# Changing a minibinder against an Omp19 domain-containing protein

The target was the alkaline proteinase inhibitor/outer membrane lipoprotein Omp19 domain-containing protein.

Target sequence: MIHNGCTYRTIAWLLVTFMMFFGDLAMASSLKLADPSQLAGKWQATLIANGGSPESQASTVCTLVLHANQTLGEGAECLSAWLGEQTTGWFTEPDGLAITGPEGSKVLFFSQHRDGFYQSTLKSGLIITLQR

Starting binder sequence: SNMSPEDRAEIAYKVEEIERLARELPLSQEAREEIAELLYYVKNKGYSAERKFRIIGMILAFIAENA

Folding the sequences together gives this model.
């Protein structure tokens, strides 16, 4: 059998070498979806008007509670008002978390930008952040 | 909402590459299962090309850390 080309070998070596230079990064990696208990709790939800400062314009803040049983608690009505749709639940996806309505369909997706920071850009251009 | 044929082909190519790497590299069974699960999302969810590329990047970074 003919060995496959050097592109595969070169890419594998470059990735391994890069990780050796950042050894502490190798200790934290997992692809498993976050268990709901890891994200459950209180979050600060902030609605930011496009082009405005968070403090001086239509910026509003709510406390949003994510329950471990994948329901929304406090702040669900606030989020519903911002979206114009009912919000009742949530679940994790590989790259963020989704908010669901009473029928279980996805109403909003938050992309994870960093640990403890999620963001969604609405069609209107408004931004909602989720931080803790 | 409008995945180009080029993006669809690139995603398919990247998925096949990840499957090959998962077979050939010395990964634990648990790591292989984690990769397969995220590949399931890439293959079977109606995500945008941008989201699929992000998930692919996450898988490749994971392989680099765990091989």

All structures and binding outcomes described here were computed, not measured.

Step 1. The change R54L was made in helix 3 of the starting binder, which served as the parent, meaning the best design so far. R54 formed a hydrogen bond to the backbone of target Q112. The variant was predicted to bind far worse and could not be placed reliably on the target. Leucine has no side-chain hydrogen-bond donor, so the lost link to Q112 was a likely cause.

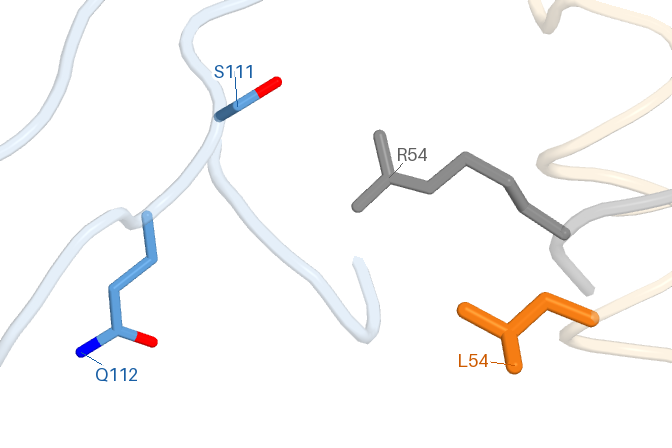
R54L is shown near target S111 and Q112, with the old side chain in gray, the new one in orange and the target's residues in blue. Throughout, dashed lines are the polar contacts of just the one model drawn; the text counts only contacts that most of the models share.

Step 2. E34K reversed a charge in helix 2. The parent's E34 hydrogen-bonded to target S30 and the backbone of L31, and lay against L31 and K32. This change was predicted to destabilize the complex. The binder shifted and K34 met target L33 instead, while binder L38 lost contact with target L31, and binder F62 with target S29 and S30. Lysine could not accept the glutamate's hydrogen bonds, and its positive charge was probably unwelcome near target K32.

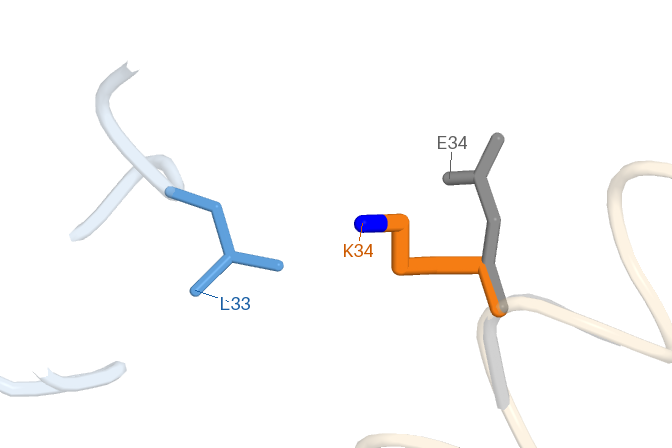
E34K is shown with target L33, the old binder laid onto the new pose.

Step 3. L25M/E65L altered a loop residue with no steady target contact and a helix 3 residue that only grazed target S29. Predicted binding was essentially unchanged. M25 also found no lasting partner, while L65 rested against target F22. That nonpolar contact brought no evident net gain, and the parent was kept.

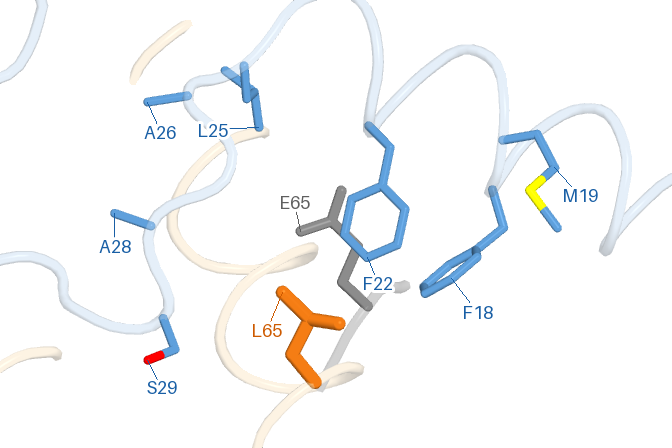
E65L is shown among target F18, M19, F22, L25, A26, A28 and S29.

Step 4. E34D/L60G shortened the acid that hydrogen-bonded to target S30 and L31, and removed a helix 3 side chain that had no steady target contact. The pair came out ahead in the prediction and became the parent. In a shifted pose, D34 gave up those hydrogen bonds but stayed against target L31 and K32 and formed a salt bridge with K32. G60 lightly brushed target F18 and M19. The charge pair may have helped, as may the room left by glycine, but neither change was tested alone.

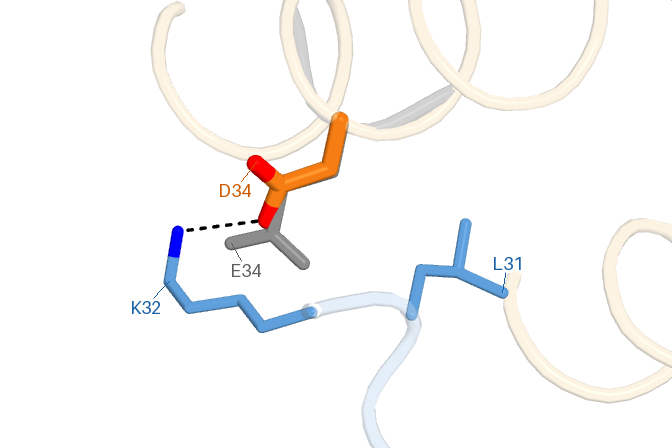
E34D is shown with target L31 and K32, the old binder laid onto the new pose.

Step 5. R51N replaced a helix 3 arginine that formed salt bridges with target E93 and D95 and leaned on F109, close to the like charge of target K106. The modelled interface deteriorated sharply, leaving no dependable binding pose. Asparagine is short and neutral, so it presumably could not bridge the acids. Any relief from repulsion by K106 appeared to count for little against that loss.

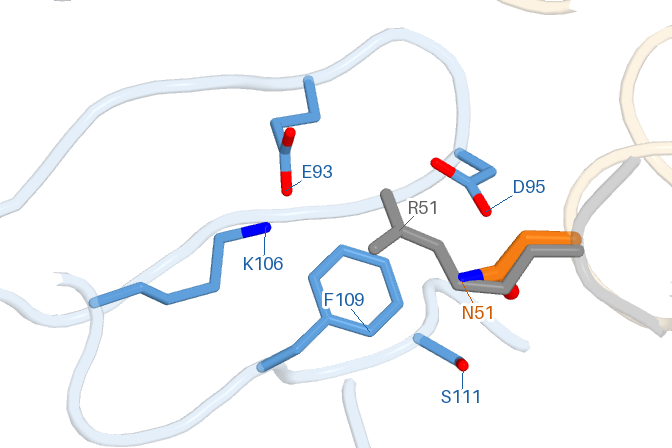
R51N is shown near target E93, D95, K106, F109 and S111, the variant laid onto the earlier design's pose.

Step 6. L38R/Y47K introduced positive charges in helix 2 and the loop after it. L38 lay against target L31 and P94, and Y47 both touched and hydrogen-bonded to target E93. Together the changes were predicted to be harmful. R38 kept the leucine's partners and added a hydrogen bond to the L31 backbone, while K47 formed a salt bridge with E93 but sat near target K106. Binder Y41 gained a hydrogen bond to E93, and binder I55 lost contact with P94. The new polar bonds may have been outweighed by repulsion, poorer packing or the cost of putting a charge against a nonpolar patch.

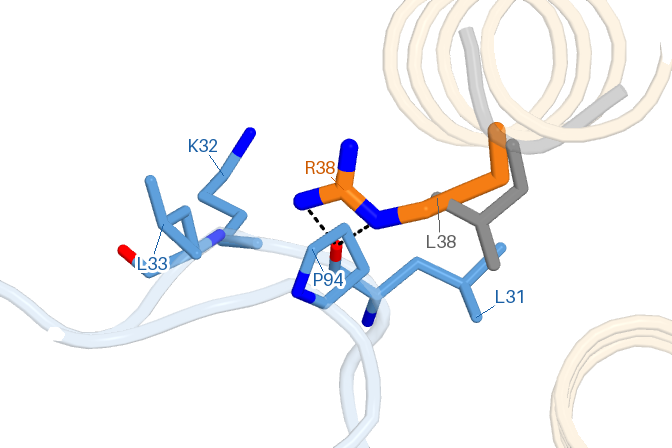
L38R is shown with target L31, K32, L33 and P94.

Step 7. Y47N/R51K changed the tyrosine that hydrogen-bonded to target E93 and the arginine that bridged E93 and D95. The variant was predicted to bind much worse, and its position on the target was unresolved. Lysine retained the charge but lacked arginine's broad, flat guanidinium group, which can engage several acceptors at once. The loss of the tyrosine could also have been responsible, so this step did not settle whether lysine alone would serve.

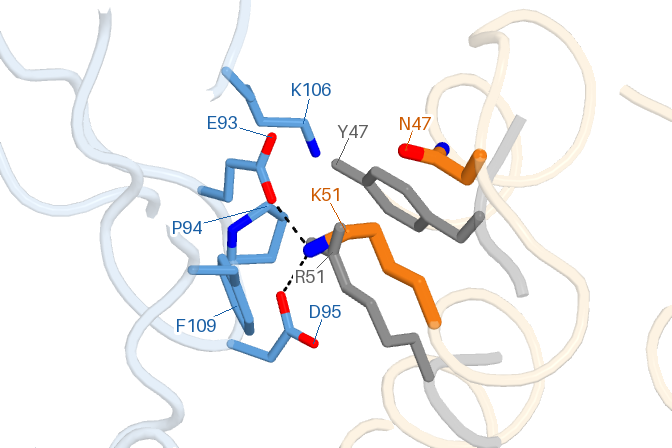
R51K and Y47N are shown with target E93, P94, D95, K106 and F109.

Step 8. R20K/R51Y combined a conservative change in helix 1, where R20 just reached target L14, with an aromatic replacement for the arginine between target E93 and D95. This design fell far behind in the prediction, with no trustworthy pose. Tyrosine might suit neighbouring target F109, but it cannot form salt bridges. In light of step 5, position 51 was the likelier cause.

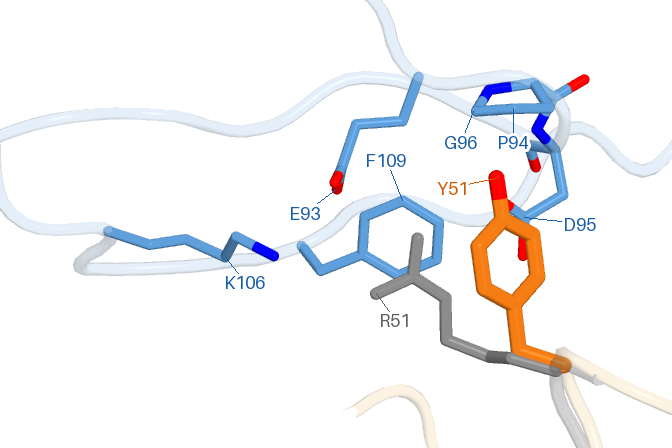
R51Y is shown near target E93, P94, D95, G96, K106 and F109, the variant laid onto the earlier design's pose.

Step 9. I56Y enlarged a helix 3 residue that made only faint contact with target F22. The change was predicted to destabilize the complex severely, and no reliable arrangement emerged. So slight a contact did not explain the result. The larger, more polar ring may have crowded F22 or disturbed the packing of the binder's own helices.

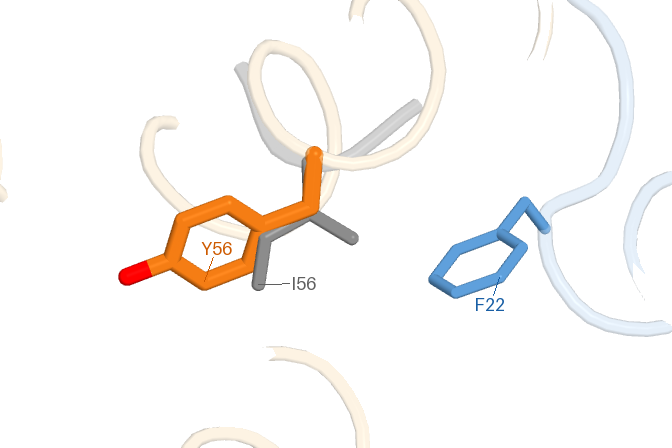
I56Y is shown near target F22, the variant laid onto the earlier design's pose.

Step 10. L38I exchanged the helix 2 leucine lying against target L31 and P94 for its isomer. The modelled interface improved, and the change was carried forward. I38 touched the same target residues, although the binder's pose shifted. With the partners unchanged, the contacts offered no clear explanation. Branching closer to the backbone may have let the helix sit more snugly on this nonpolar patch.

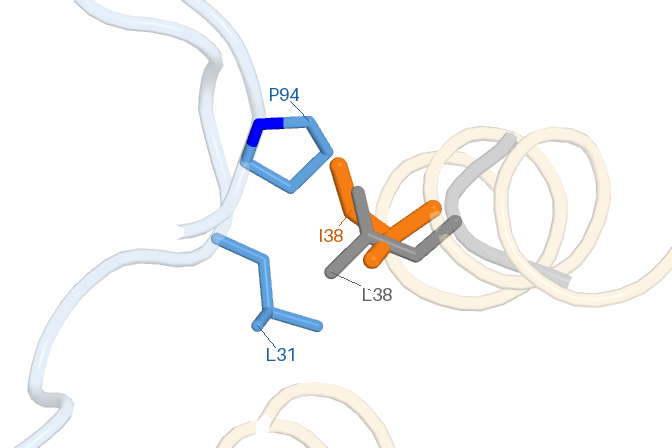
L38I is shown with target L31 and P94.

Step 11. R51L/M58R removed the arginine paired with target E93 and D95 and placed another farther along helix 3, where M58 rested on D95. The combination was predicted to be very harmful, and the binder could not be positioned with confidence. An arginine at 58 might in principle have paired with D95, but it did not make up for the loss at 51. It may also have done damage of its own.

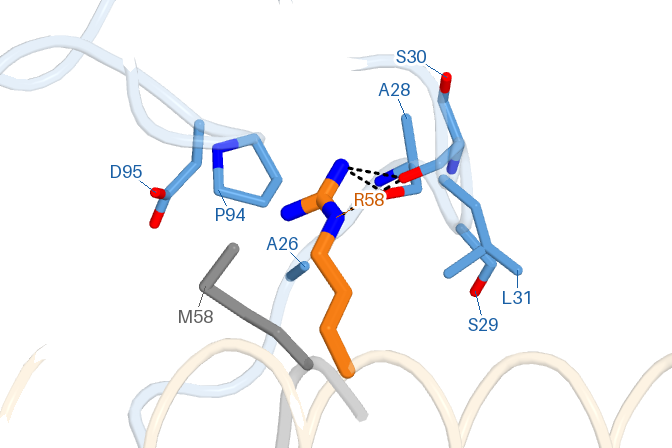
M58R is shown among target A26, A28, S29, S30, L31, P94 and D95.

Step 12. R51Q/M58R again replaced the methionine touching target D95, this time with glutamine in place of the arginine bridging E93 and D95. The variant was predicted to bind far worse than the parent and had no well-defined pose. Glutamine can donate hydrogen bonds, but polarity without charge was apparently not enough. Because M58R was only ever tried with a change at 51, its own effect remained unknown.

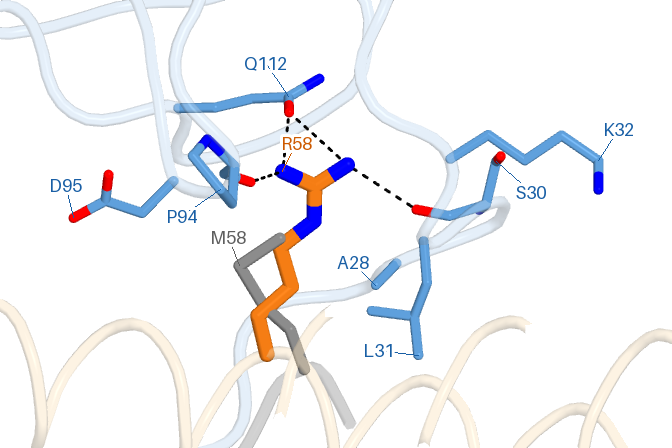
M58R is shown among target A28, S30, L31, K32, P94, D95 and Q112.

Step 13. R51Y/G60V put tyrosine in place of the arginine that engaged target E93, D95 and F109, and added a side chain where G60 skimmed target F18 and F22. In the prediction, the pair came out far behind, without a credible placement on the target. The missing salt bridges were again a sufficient explanation, so little could be inferred about valine at 60.

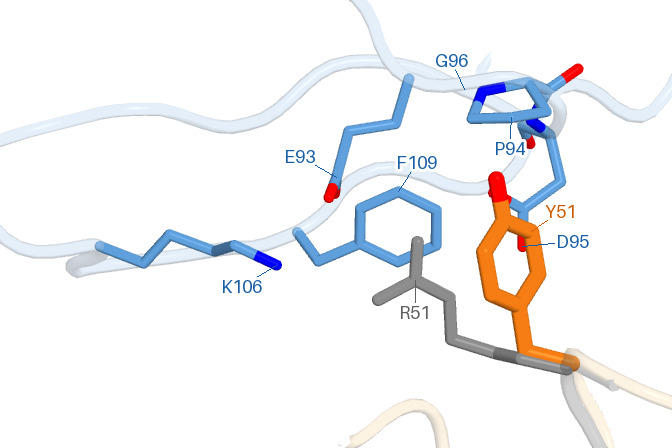
R51Y is shown near target E93, P94, D95, G96, K106 and F109, the variant laid onto the earlier design's pose.

Step 14. F62Y added a hydroxyl group to the helix 3 ring lying against target L31. The change was predicted to be harmless but no real help, so the parent stayed. Y62 touched target S30 as well as L31, and binder K14 gained contact with target F22. The ring common to both residues probably supplied what this position needed.

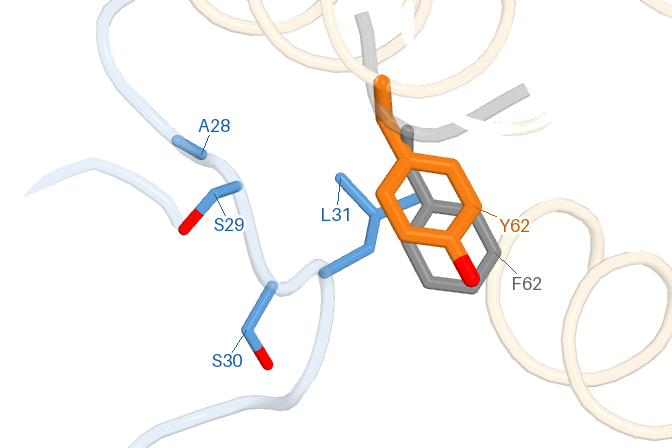
F62Y is shown with target A28, S29, S30 and L31.

Step 15. I38F/G57S enlarged the helix 2 residue on target L31 and P94, along with a helix 3 glycine in glancing contact with target F22, D24 and L25. This variant was predicted to bind better and became the parent. F38 kept its partners and reached target K32, while S57 added a light touch on target A26. Elsewhere, binder K14 met target F22 and binder L25 met target I11. The ring may have covered the nonpolar patch more fully, and serine may have steadied the helix, but their contributions could not be separated.

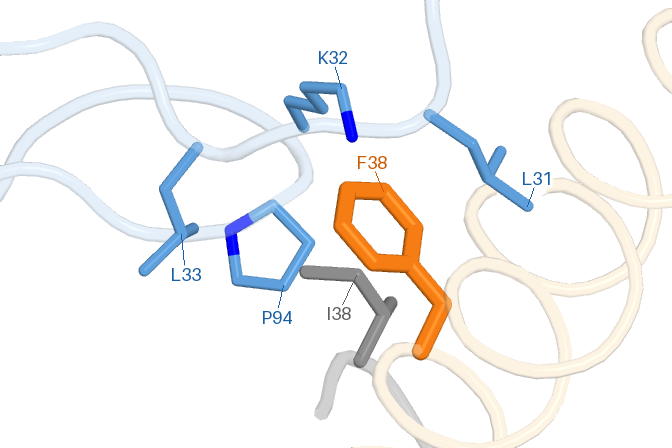
I38F is shown with target L31, K32, L33 and P94.

Step 16. E30Q/D34W replaced helix 2 acids that each formed a salt bridge with target K32, with D34 also lying against L31 and K32. The modelled interface deteriorated, and the parent was retained. Q30 had no steady target contact, and W34 touched L31 and K32 without the salt bridge. Binder K14 also lost a hydrogen bond to the backbone of target F21, and binder L25 lost contact with target I11. Tryptophan's bulk apparently did not compensate for leaving K32 without these acidic partners.

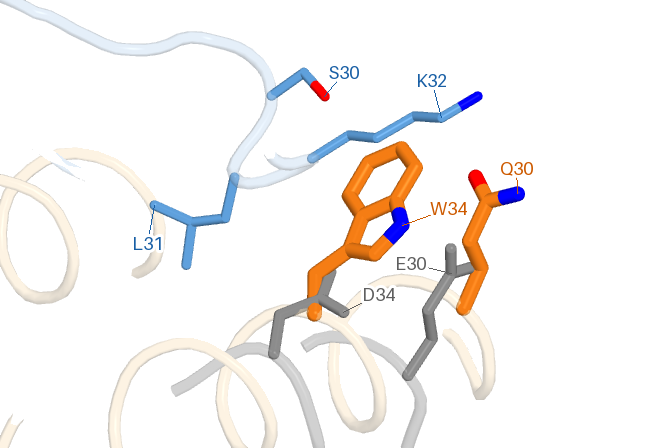
D34W and E30Q are shown with target S30, L31 and K32.

The best design was the one from step 15, which differed from the start by E34D/L38F/G57S/L60G. It was predicted to bind far better than the starting binder, with a confidently modelled interface.

Final binder sequence: SNMSPEDRAEIAYKVEEIERLARELPLSQEAREDIAEFLYYVKNKGYSAERKFRIISMIGAFIAENA

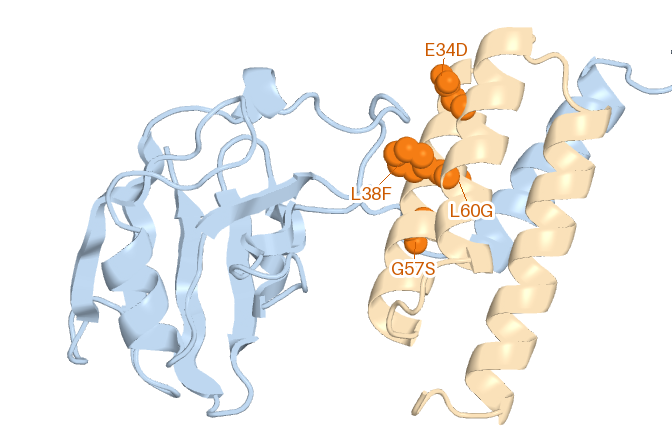
The whole final complex is shown with the target in pale blue, the binder in pale orange and the side chains that differ from the start as orange spheres.

Against this target, the predictions favored keeping two arginines on binder helix 3: R51 to bridge target E93 and D95, and R54 to bond to the backbone of target Q112. Every variant lacking either one suffered a large predicted loss. Binder Y47 also engaged E93, although it was never changed alone. Opposite target K32, the predictions favored acids, with glutamate at binder position 30 and aspartate at 34.

Over target L31 and P94, they favored a nonpolar side chain at binder position 38, where isoleucine beat leucine and phenylalanine featured in the best design. Either phenylalanine or tyrosine served at 62. In the final model, binder helix 1, the following loop, I56 and I63 also covered a nonpolar target surface formed by I11, L14, F18, F21 and F22, and binder positions 57 and 60 held small residues.

The predictions argued against lysine at binder position 34, tyrosine at 56, removing both acids facing target K32, and adding positive charges at 38 and 47 together. Above all, they disfavored giving up R51 or R54.